Nanobody substitutions against a Pseudomonas HIT domain-containing protein

The target is a HIT domain-containing protein from Pseudomonas.

Target sequence: MFALDSRLQQDTLPVGDFPLCRLVLMNDAQYPWFILVPRRDEISELFQLDTDDQQQLWQETTALAEMLKDTFGADKMNVATLGNMVSQLHMHVIVRRCGFHADSDTHSTHIRTV

Starting nanobody, numbered sequentially along the chain: QVQLQESGGGLVMTGGSLRLSCAVSGRISSRYVIAWFRQAPGKEREFVSGMLLELGLTYSADSVKDRFTISRDKTKNTVYLQMNSLKPEDTAVYYCAAGRSLLALLIPGEKEFDYWGQGTQVTVSS

Backbone model:
Amino acid sequence: MFALDSRLQQDTLPVGDFPLCRLVLMNDAQYPWFILVPRRDEISELFQLDTDDQQQLWQETTALAEMLKDTFGADKMNVATLGNMVSQLHMHVIVRRCGFHADSDTHSTHIRTV
Amino acid sequence: QVQLQESGGGLVMTGGSLRLSCAVSGRISSRYVIAWFRQAPGKEREFVSGMLLELGLTYSADSVKDRFTISRDKTKNTVYLQMNSLKPEDTAVYYCAAGRSLLALLIPGEKEFDYWGQGTQVTVSS
């Protein structure tokens, strides 16, 4: 039975389920930080997914990234899988917008509250 | 512009099943969330289940997530709520609603939904 890693469960809010992945949102992040977790047991690496699941993961990741870019008016979407603290395979989809990091003109404190 | 019409409500015994339908007419972006809300007598309207049409992303309230399933028939432009293992506390008027973007699932309040159907009564008898 699929279970979300306890650290991910503690640090995120549930958003919903795609056909393959659970989508969660990081708590208290300074920017919109989404995580996709394929609902498969004992998967820690991309290559452990079979070919169909790898394709499905990518389809869900790229569709989400495009939607988030439009929704949040992002300048850039960062997509990565990193397993430093949590071994369960998860894909980060992170919204970056220059306005959140624009310390050039007026308010550096604006960046910290987003 | 956009019209939502619910159907499929009725009277059912405890433990029974019903399938609600929400027919969507008019132009609606695939970026919309279609959601079901319900309102029991004397209570506030509450979120039940929703689907972001473009991505097929779904979310259901904890009280129903093991019993209710939201789905879509793309060819009929219709969203369904399959309700299984019904309980008397599920008795309510069920509303279909449409709201813009993924954020309607994150903050599933009535204010995030622009269009509403007229509702369909579901009554679960003990």
């Amino acid at each position: 039975m699929f279970a979300l890693d306890s650290r991910l469960q503690q640090d995120t809010l549930p958003v919903g389920d795609f056909p393959l992945c659970r989508l969660v949102l990081m708590n208290d992040a300074q920017y919109p930080w989404f995580i996709l977790v394929p609902r498969r047991d004992e998967i820690s690496e991309l290559f452990q997914l079979d070919t169909d699941d790898q394709q499905q993961l990518w389809q869900e990741t790229t569709a989400l990234a495009e939607m988030l870019k439009d929704t949040f008016g992002a300048d850039k979407m960062n997509v990565a899988t990193l397993g430093n603290m949590v071994s369960q395979l998860h894909m980060h989809v992170i919204v970056r917008r220059c306005g959140f990091h624009a310390d050039s003109d007026t308010h550096s404190t604006h960046i910290r509250t987003v | 512009q956009v019209q939502l019409q619910e159907s499929g409500g009725g009277l059912v015994m405890t433990g029974g099943s019903l399938r609600l339908s929400c027919a969507v007419s008019g132009r609606i972006s695939s970026r919309y969330v279609i959601a079901w809300f319900r309102q029991a007598p004397g209570k506030e309207r509450e979120f039940v289940s929703g689907m972001l049409l473009e991505l097929g992303l779904t979310y259901s309230a904890d009280s129903v997530k093991d019993r209710f399933t939201i789905s879509r028939d793309k060819t009929k432009n219709t969203v369904y709520l399959q309700m299984n293992s019904l309980k008397p506390e599920d008795t309510a008027v069920y509303y279909c609603a449409a709201g813009r973007s993924l954020l309607a699932l994150l903050i599933p309040g009535e204010k995030e939904f622009d269009y509403w159907g007229q509702g369909t009564q579901v009554t679960v008898s003990s």

All structures and outcomes here are unverified predictions from a structural model, not measurements.

Step 1 makes L105I and L106E in the binder's CDR3. Leu105 grazes target Val15, and Leu106 packs against it. The binder with both is a comparable hit to the starting design in predicted binding, and is not kept. The pose shifts: Ile105 reaches target Leu13 and Leu25, Glu106 finds no steady partner, and binder Arg31 leaves target Met67. One hydrophobic contact may be standing in for another.

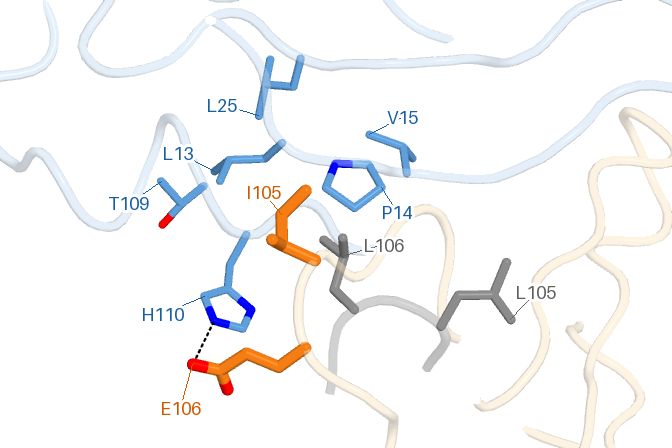
L105I and L106E near target Leu13, Val15 and Leu25, with the old binder laid onto the new pose, old side chains gray, new ones orange and target residues blue. Throughout, dashed lines are the polar contacts of just the one model drawn; the text counts only contacts that most of the models share.

Step 2 makes G56S in CDR2 and S101T in CDR3. Gly56 lightly brushes target Asp17 and Pro19, while Ser101 has no steady contact. Binding to the target rises, per model, and this becomes the working design. Ser56 adds only a faint touch on target Phe18, and Thr101 holds no steady contact, so the interface does not explain the gain.

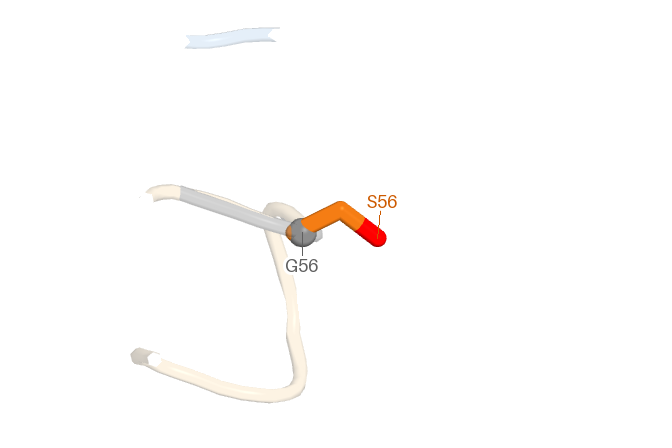
G56S, with no target residue close enough to be drawn.

Step 3 makes L55F and Y59H in CDR2. Leu55 lies against target Phe18 and the helix residues Ala63, Leu64 and Met67; Tyr59 rests on target Gly16. The predicted outcome is a large loss of binding, and the pair is dropped. The model cannot place the binder with confidence. Phenylalanine may be too bulky beside the helix, or histidine may cover the strand poorly.

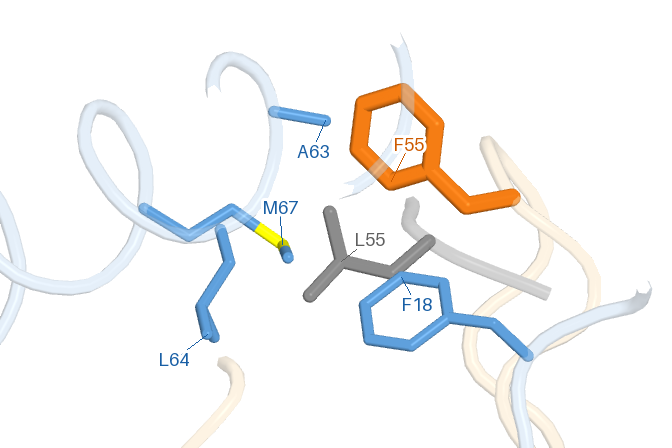
L55F beside target Phe18, Ala63, Leu64 and Met67.

Step 4 makes L103R, at a CDR3 position with no steady target contact. In the model this binder is about as strong a hit as the working design, which stays. Arg103 also has no steady partner, probably leaving its charge in solvent. Elsewhere, binder Ser56 settles on target Pro19 and Thr58 gains a hydrogen bond to the target's Asp17 backbone, while binder Leu102 leaves target Phe34.

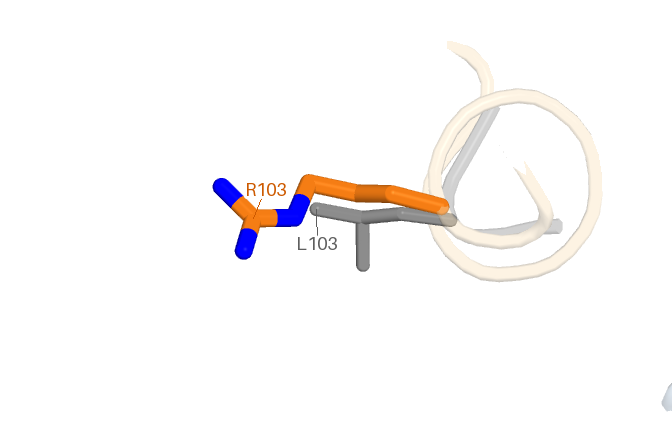
L103R, with no target residue near enough to show.

Step 5 makes Y32W in CDR1, E54L in CDR2 and L106I in CDR3. Tyr32 has no steady contact, Glu54 just reaches target Met67, and Leu106 packs on target Val15. Modelled binding rises, and all three enter the working design.

Trp32 makes no steady contact, but Leu54 packs on target Ala63 and Met67, and Ile106 spans target Val15, Leu25 and Phe34. Binder Leu55 moves from target Ala63, Leu64 and Met67 to Glu60, while binder Leu102 gains Met67 and Arg31 gains Asp70. Better cover of nonpolar surface is a plausible cause, though no single substitution can take the credit.

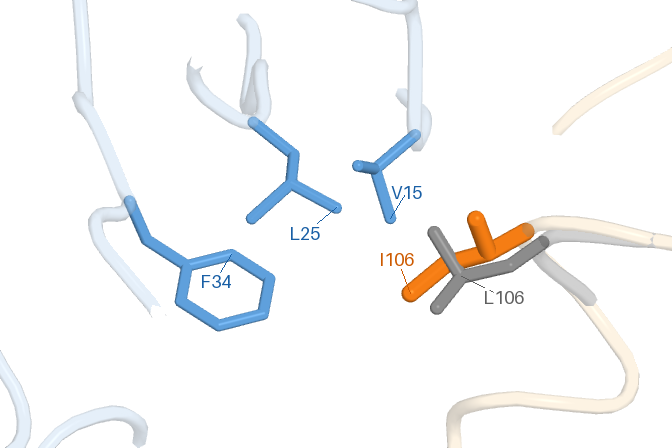
L106I with target Val15, Leu25 and Phe34.

Step 6 makes L57T and Y59R in CDR2. Leu57 nestles among target Gly16, Asp17, Phe18 and Leu23, and Tyr59 lies along target Pro14, Val15 and Gly16. The result is a large predicted loss of binding, so neither is kept. No reliable pose emerges. A shorter side chain at 57 and a charged one at 59 could each spoil the packing along this strand.

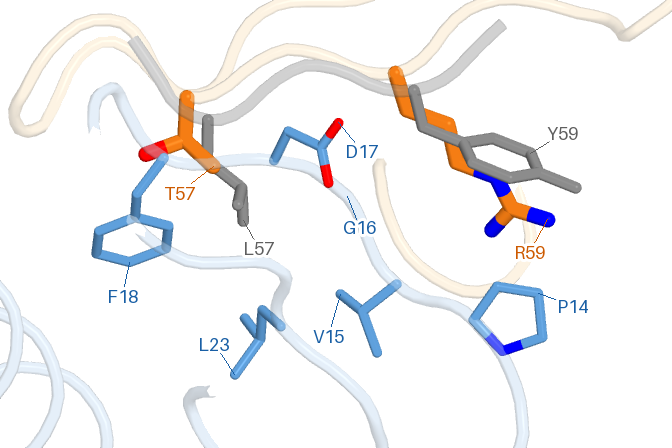
L57T and Y59R by target Pro14 through Phe18 and Leu23.

Step 7 makes L54Q and Y59F. Leu54 sits on target Ala63 and Met67, and Tyr59 on target Pro14 to Gly16. This binder is predicted to be a comparable hit, and the working design is unchanged. Gln54 keeps both helix contacts, presumably through the carbon portion of its side chain, while Phe59 only skims target Val15 and Gly16. Binder Leu102 trades target Phe34 for Thr71, and packing is lost between Arg31 and target Asp70 and between Ile106 and target Val15.

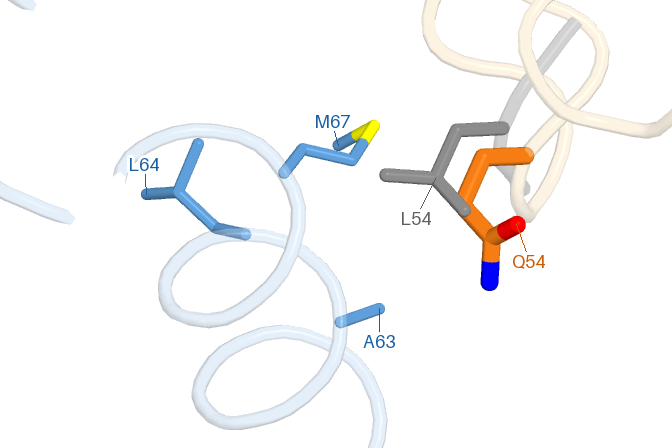
L54Q beside target Ala63, Leu64 and Met67.

Step 8 makes R31V in CDR1 and L105N in CDR3. Arg31 packs on target Met67 and Asp70 and forms a salt bridge with Asp70; Leu105 is in faint contact with target Val15. Binding drops sharply, per model, and both are discarded. The pose becomes uncertain. Valine cannot form the salt bridge, which is a likely cause, although the polar Asn105 may contribute.

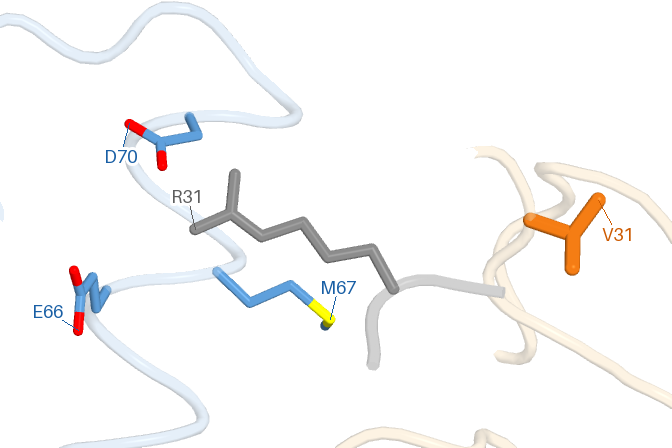
R31V near target Glu66, Met67 and Asp70, with the variant laid onto the earlier design's pose.

Step 9 makes L54S alone, replacing the leucine on target Ala63 and Met67. The computed outcome is a large loss of binding, and leucine stays. Ser54 scarcely reaches target Met67. Binder Leu55 returns from target Glu60 to Ala63, Leu64 and Met67, while binder Leu52 and Leu102 both lose Met67. Since glutamine was tolerated alongside Y59F, the problem seems to be serine's short reach more than its polarity.

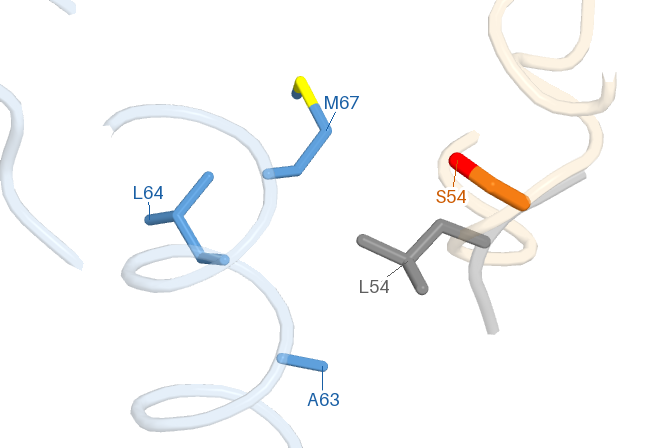
L54S beside target Ala63, Leu64 and Met67.

Step 10 makes R31S and S56P. Arg31 holds the salt bridge to target Asp70 and packs on Met67, and Ser56 grazes target Asp17 to Pro19. The binder with both is a far weaker predicted hit and is set aside. The model finds no dependable placement. This second loss involving Arg31 supports a role for the salt bridge, but proline could also distort the CDR2 turn.

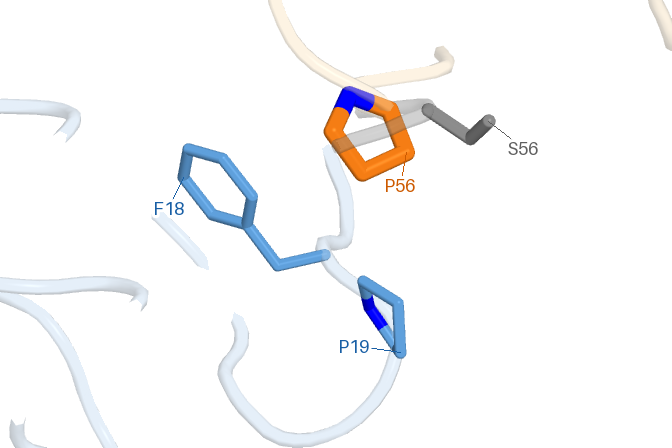
S56P near target Phe18 and Pro19.

Step 11 makes L102I in CDR3, where leucine packs on target Phe34 and Met67. Predicted binding rises, and Ile102 joins the working design. It keeps target Met67 and exchanges Phe34 for Val15. Binder Thr101 gains target Thr71, while Leu52 loses Met67. The two side chains are equal in size, so isoleucine's earlier branch probably fits better between the target's strand and helix.

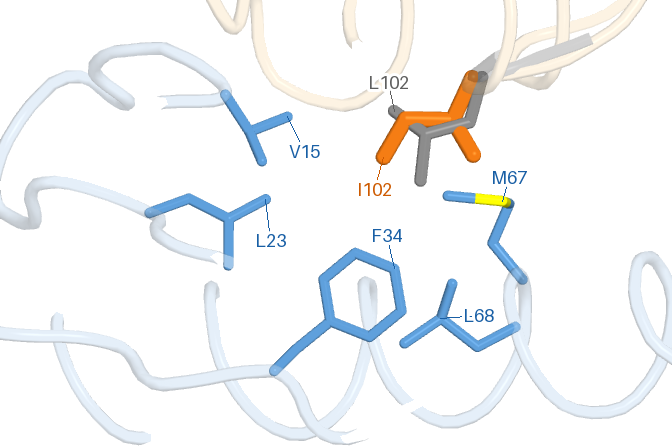
L102I among target Val15, Leu23, Phe34, Met67 and Leu68.

Step 12 makes T58V in CDR2 and P108L in CDR3. Thr58 forms a backbone-to-backbone hydrogen bond with target Asp17, and Pro108 has no steady contact. The modelled outcome is a gain in binding, and both are carried forward. Val58 keeps the same bond and Leu108 finds no steady partner, so the contacts offer no explanation. Valine's preference for extended strands might help.

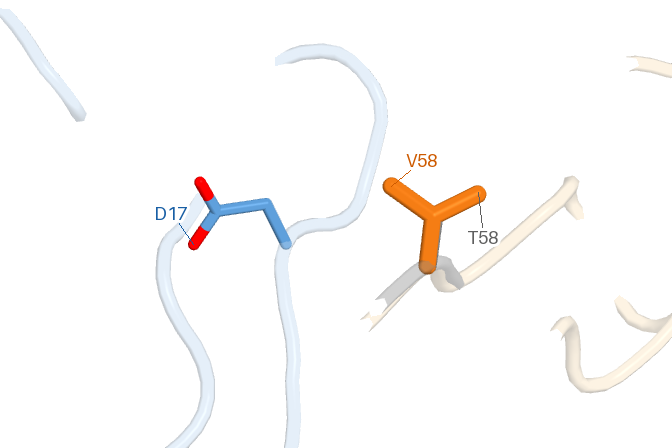
T58V next to target Asp17.

Step 13 makes L55E and V58N. Leu55 now packs on target Phe18, Gln59 and Glu60, and Val58 pairs with the backbone of target Asp17. This binder is a weaker hit in the model and is not adopted. Asn58 preserves the backbone bond, but Glu55 retains only target Phe18. Repulsion from target Glu60 is plausible, though asparagine may also suit the strand less well.

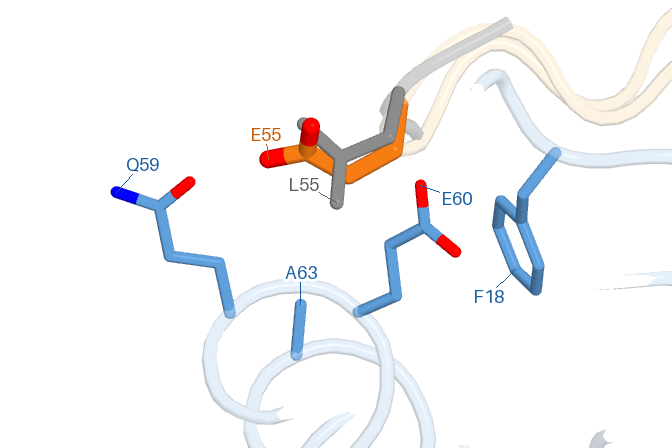
L55E with target Phe18, Gln59, Glu60 and Ala63.

Step 14 makes L57K, replacing the leucine among target Gly16, Asp17, Phe18 and Leu23. Binding falls steeply, per model, and Leu57 stays. No confident arrangement of the complex is found. Despite the nearby target Asp17, the site appears to need a nonpolar group, probably because burying a charge against Phe18 and Leu23 is costly.

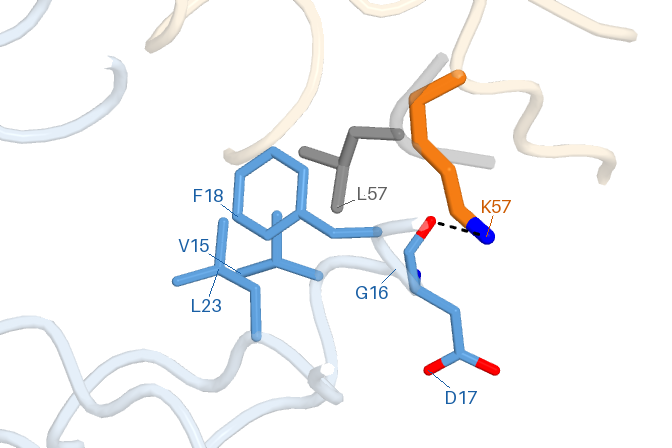
L57K by target Val15 through Phe18 and Leu23.

Step 15 makes S56D, where serine lightly touches target Asp17, Phe18 and Pro19. The prediction is no real change in binding, and serine is retained. Asp56 brushes only target Asp17 and Phe18. The position seems peripheral enough to accept a negative charge even near the target's own aspartate.

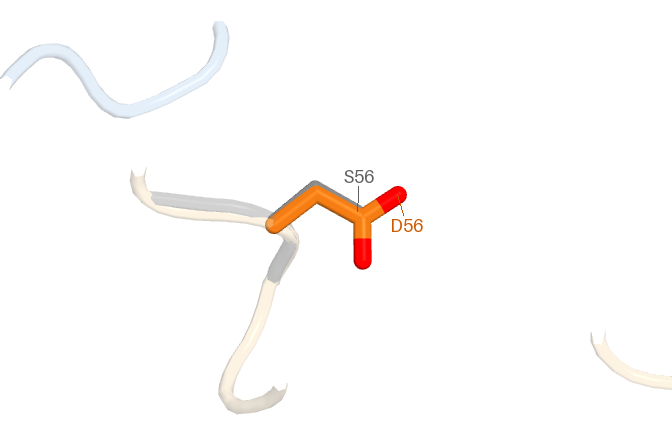
S56D, with no target residue within drawing distance.

Step 16 makes I106L, reversing an earlier substitution. Ile106 covers target Val15, Leu25 and Phe34. The binder with leucine is a comparable predicted hit, and the working design keeps isoleucine. Leu106 holds target Val15 and Phe34 and swaps Leu25 for Ile111. Either isomer appears to serve, which suggests that the gain in step 5 owed more to its other substitutions.

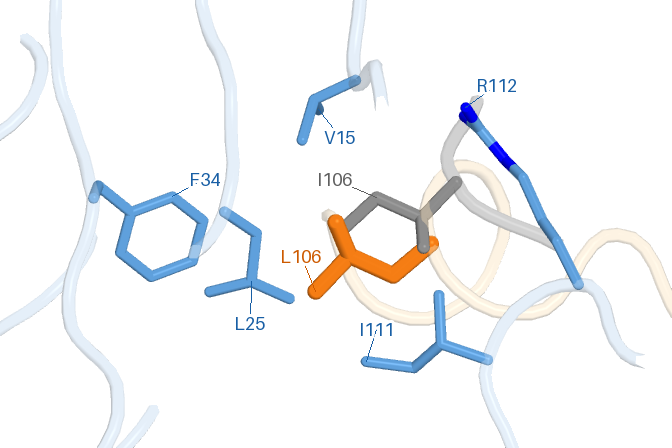
I106L among target Val15, Leu25, Phe34, Ile111 and Arg112.

Step 17 makes L57F, again at the leucine touching target Gly16, Asp17, Phe18 and Leu23. Computed binding drops, and the substitution is rejected. Phe57 keeps all four contacts and adds target Val15, while binder Leu52 gains target Met67 and Leu103 gains Thr71. The added contacts do not account for the loss; the rigid ring may simply fit a leucine-sized space poorly.

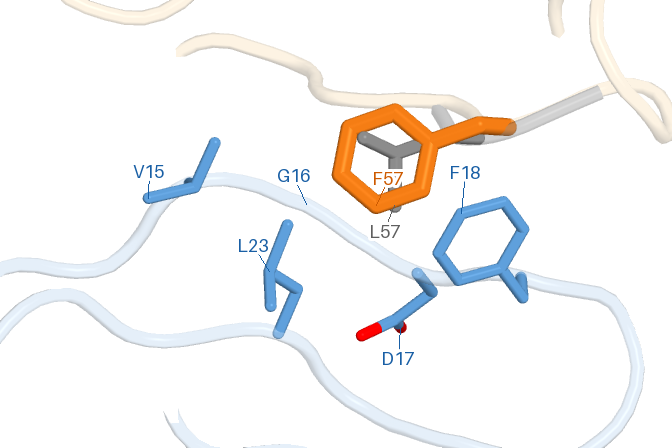
L57F by target Val15 through Phe18 and Leu23.

Step 18 makes L55R and I102M. Leu55 lies on target Phe18, Gln59 and Glu60, and Ile102 bridges target Val15 and Met67. The expected outcome is a large loss of binding, and neither is kept. Arg55 keeps those partners and adds target Ala63, while Met102 leaves Val15 for target Leu64, Met67 and Leu68. Binder Leu52 and Leu103 again gain target Met67 and Thr71. A charge beside Phe18 or the lost bridge to the strand could be responsible.

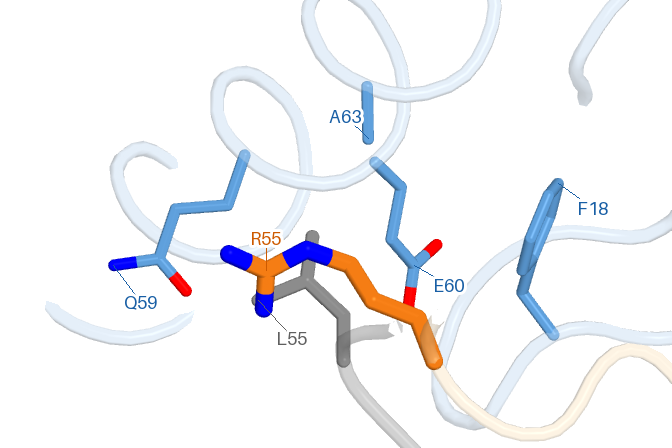
L55R with target Phe18, Gln59, Glu60 and Ala63.

The best design is the one from step 12, carrying Y32W, E54L, G56S, T58V, S101T, L102I, L106I and P108L. Its predicted binding is far better than the starting design's, and its interface is modelled with confidence.

Final sequence: QVQLQESGGGLVMTGGSLRLSCAVSGRISSRWVIAWFRQAPGKEREFVSGMLLLLSLVYSADSVKDRFTISRDKTKNTVYLQMNSLKPEDTAVYYCAAGRTILALIILGEKEFDYWGQGTQVTVSS

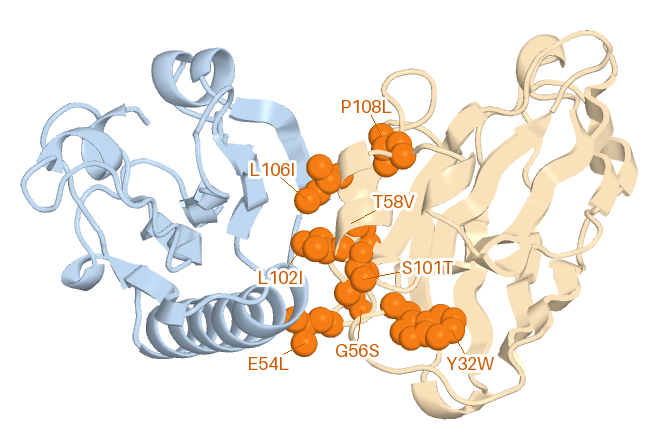
The whole final complex, with the target pale blue, the binder pale orange and side chains that differ from the start as orange spheres.

The predictions favor a binder that covers the target's nonpolar strand and helix surfaces with well-fitting aliphatic side chains. On the strand side, that means leucine at binder 57 against target Phe18 and Leu23, a backbone hydrogen bond from 58 to target Asp17, tyrosine or perhaps phenylalanine at 59, and isoleucine or leucine at 106 over target Val15 and Phe34. Isoleucine at 102 links target Val15 to Met67.

Along the helix, the predictions favor a side chain at binder 54 long enough to cover target Ala63 and Met67, leucine at 55 beside target Phe18 and Glu60, and Arg31 paired with target Asp70. The evidence for 31, 55 and 59 comes only from combined substitutions. Binder Thr101 and Leu103 finish the edge at target Thr71 and Phe72, and positions 56 and 103 each tolerated a charge when tested.

The clearest things to avoid are serine at binder 54 and lysine or phenylalanine at 57. Removing Arg31 or putting a charged or aromatic residue at 55 also accompanies predicted losses, and extra contacts alone are no sign of a better fit.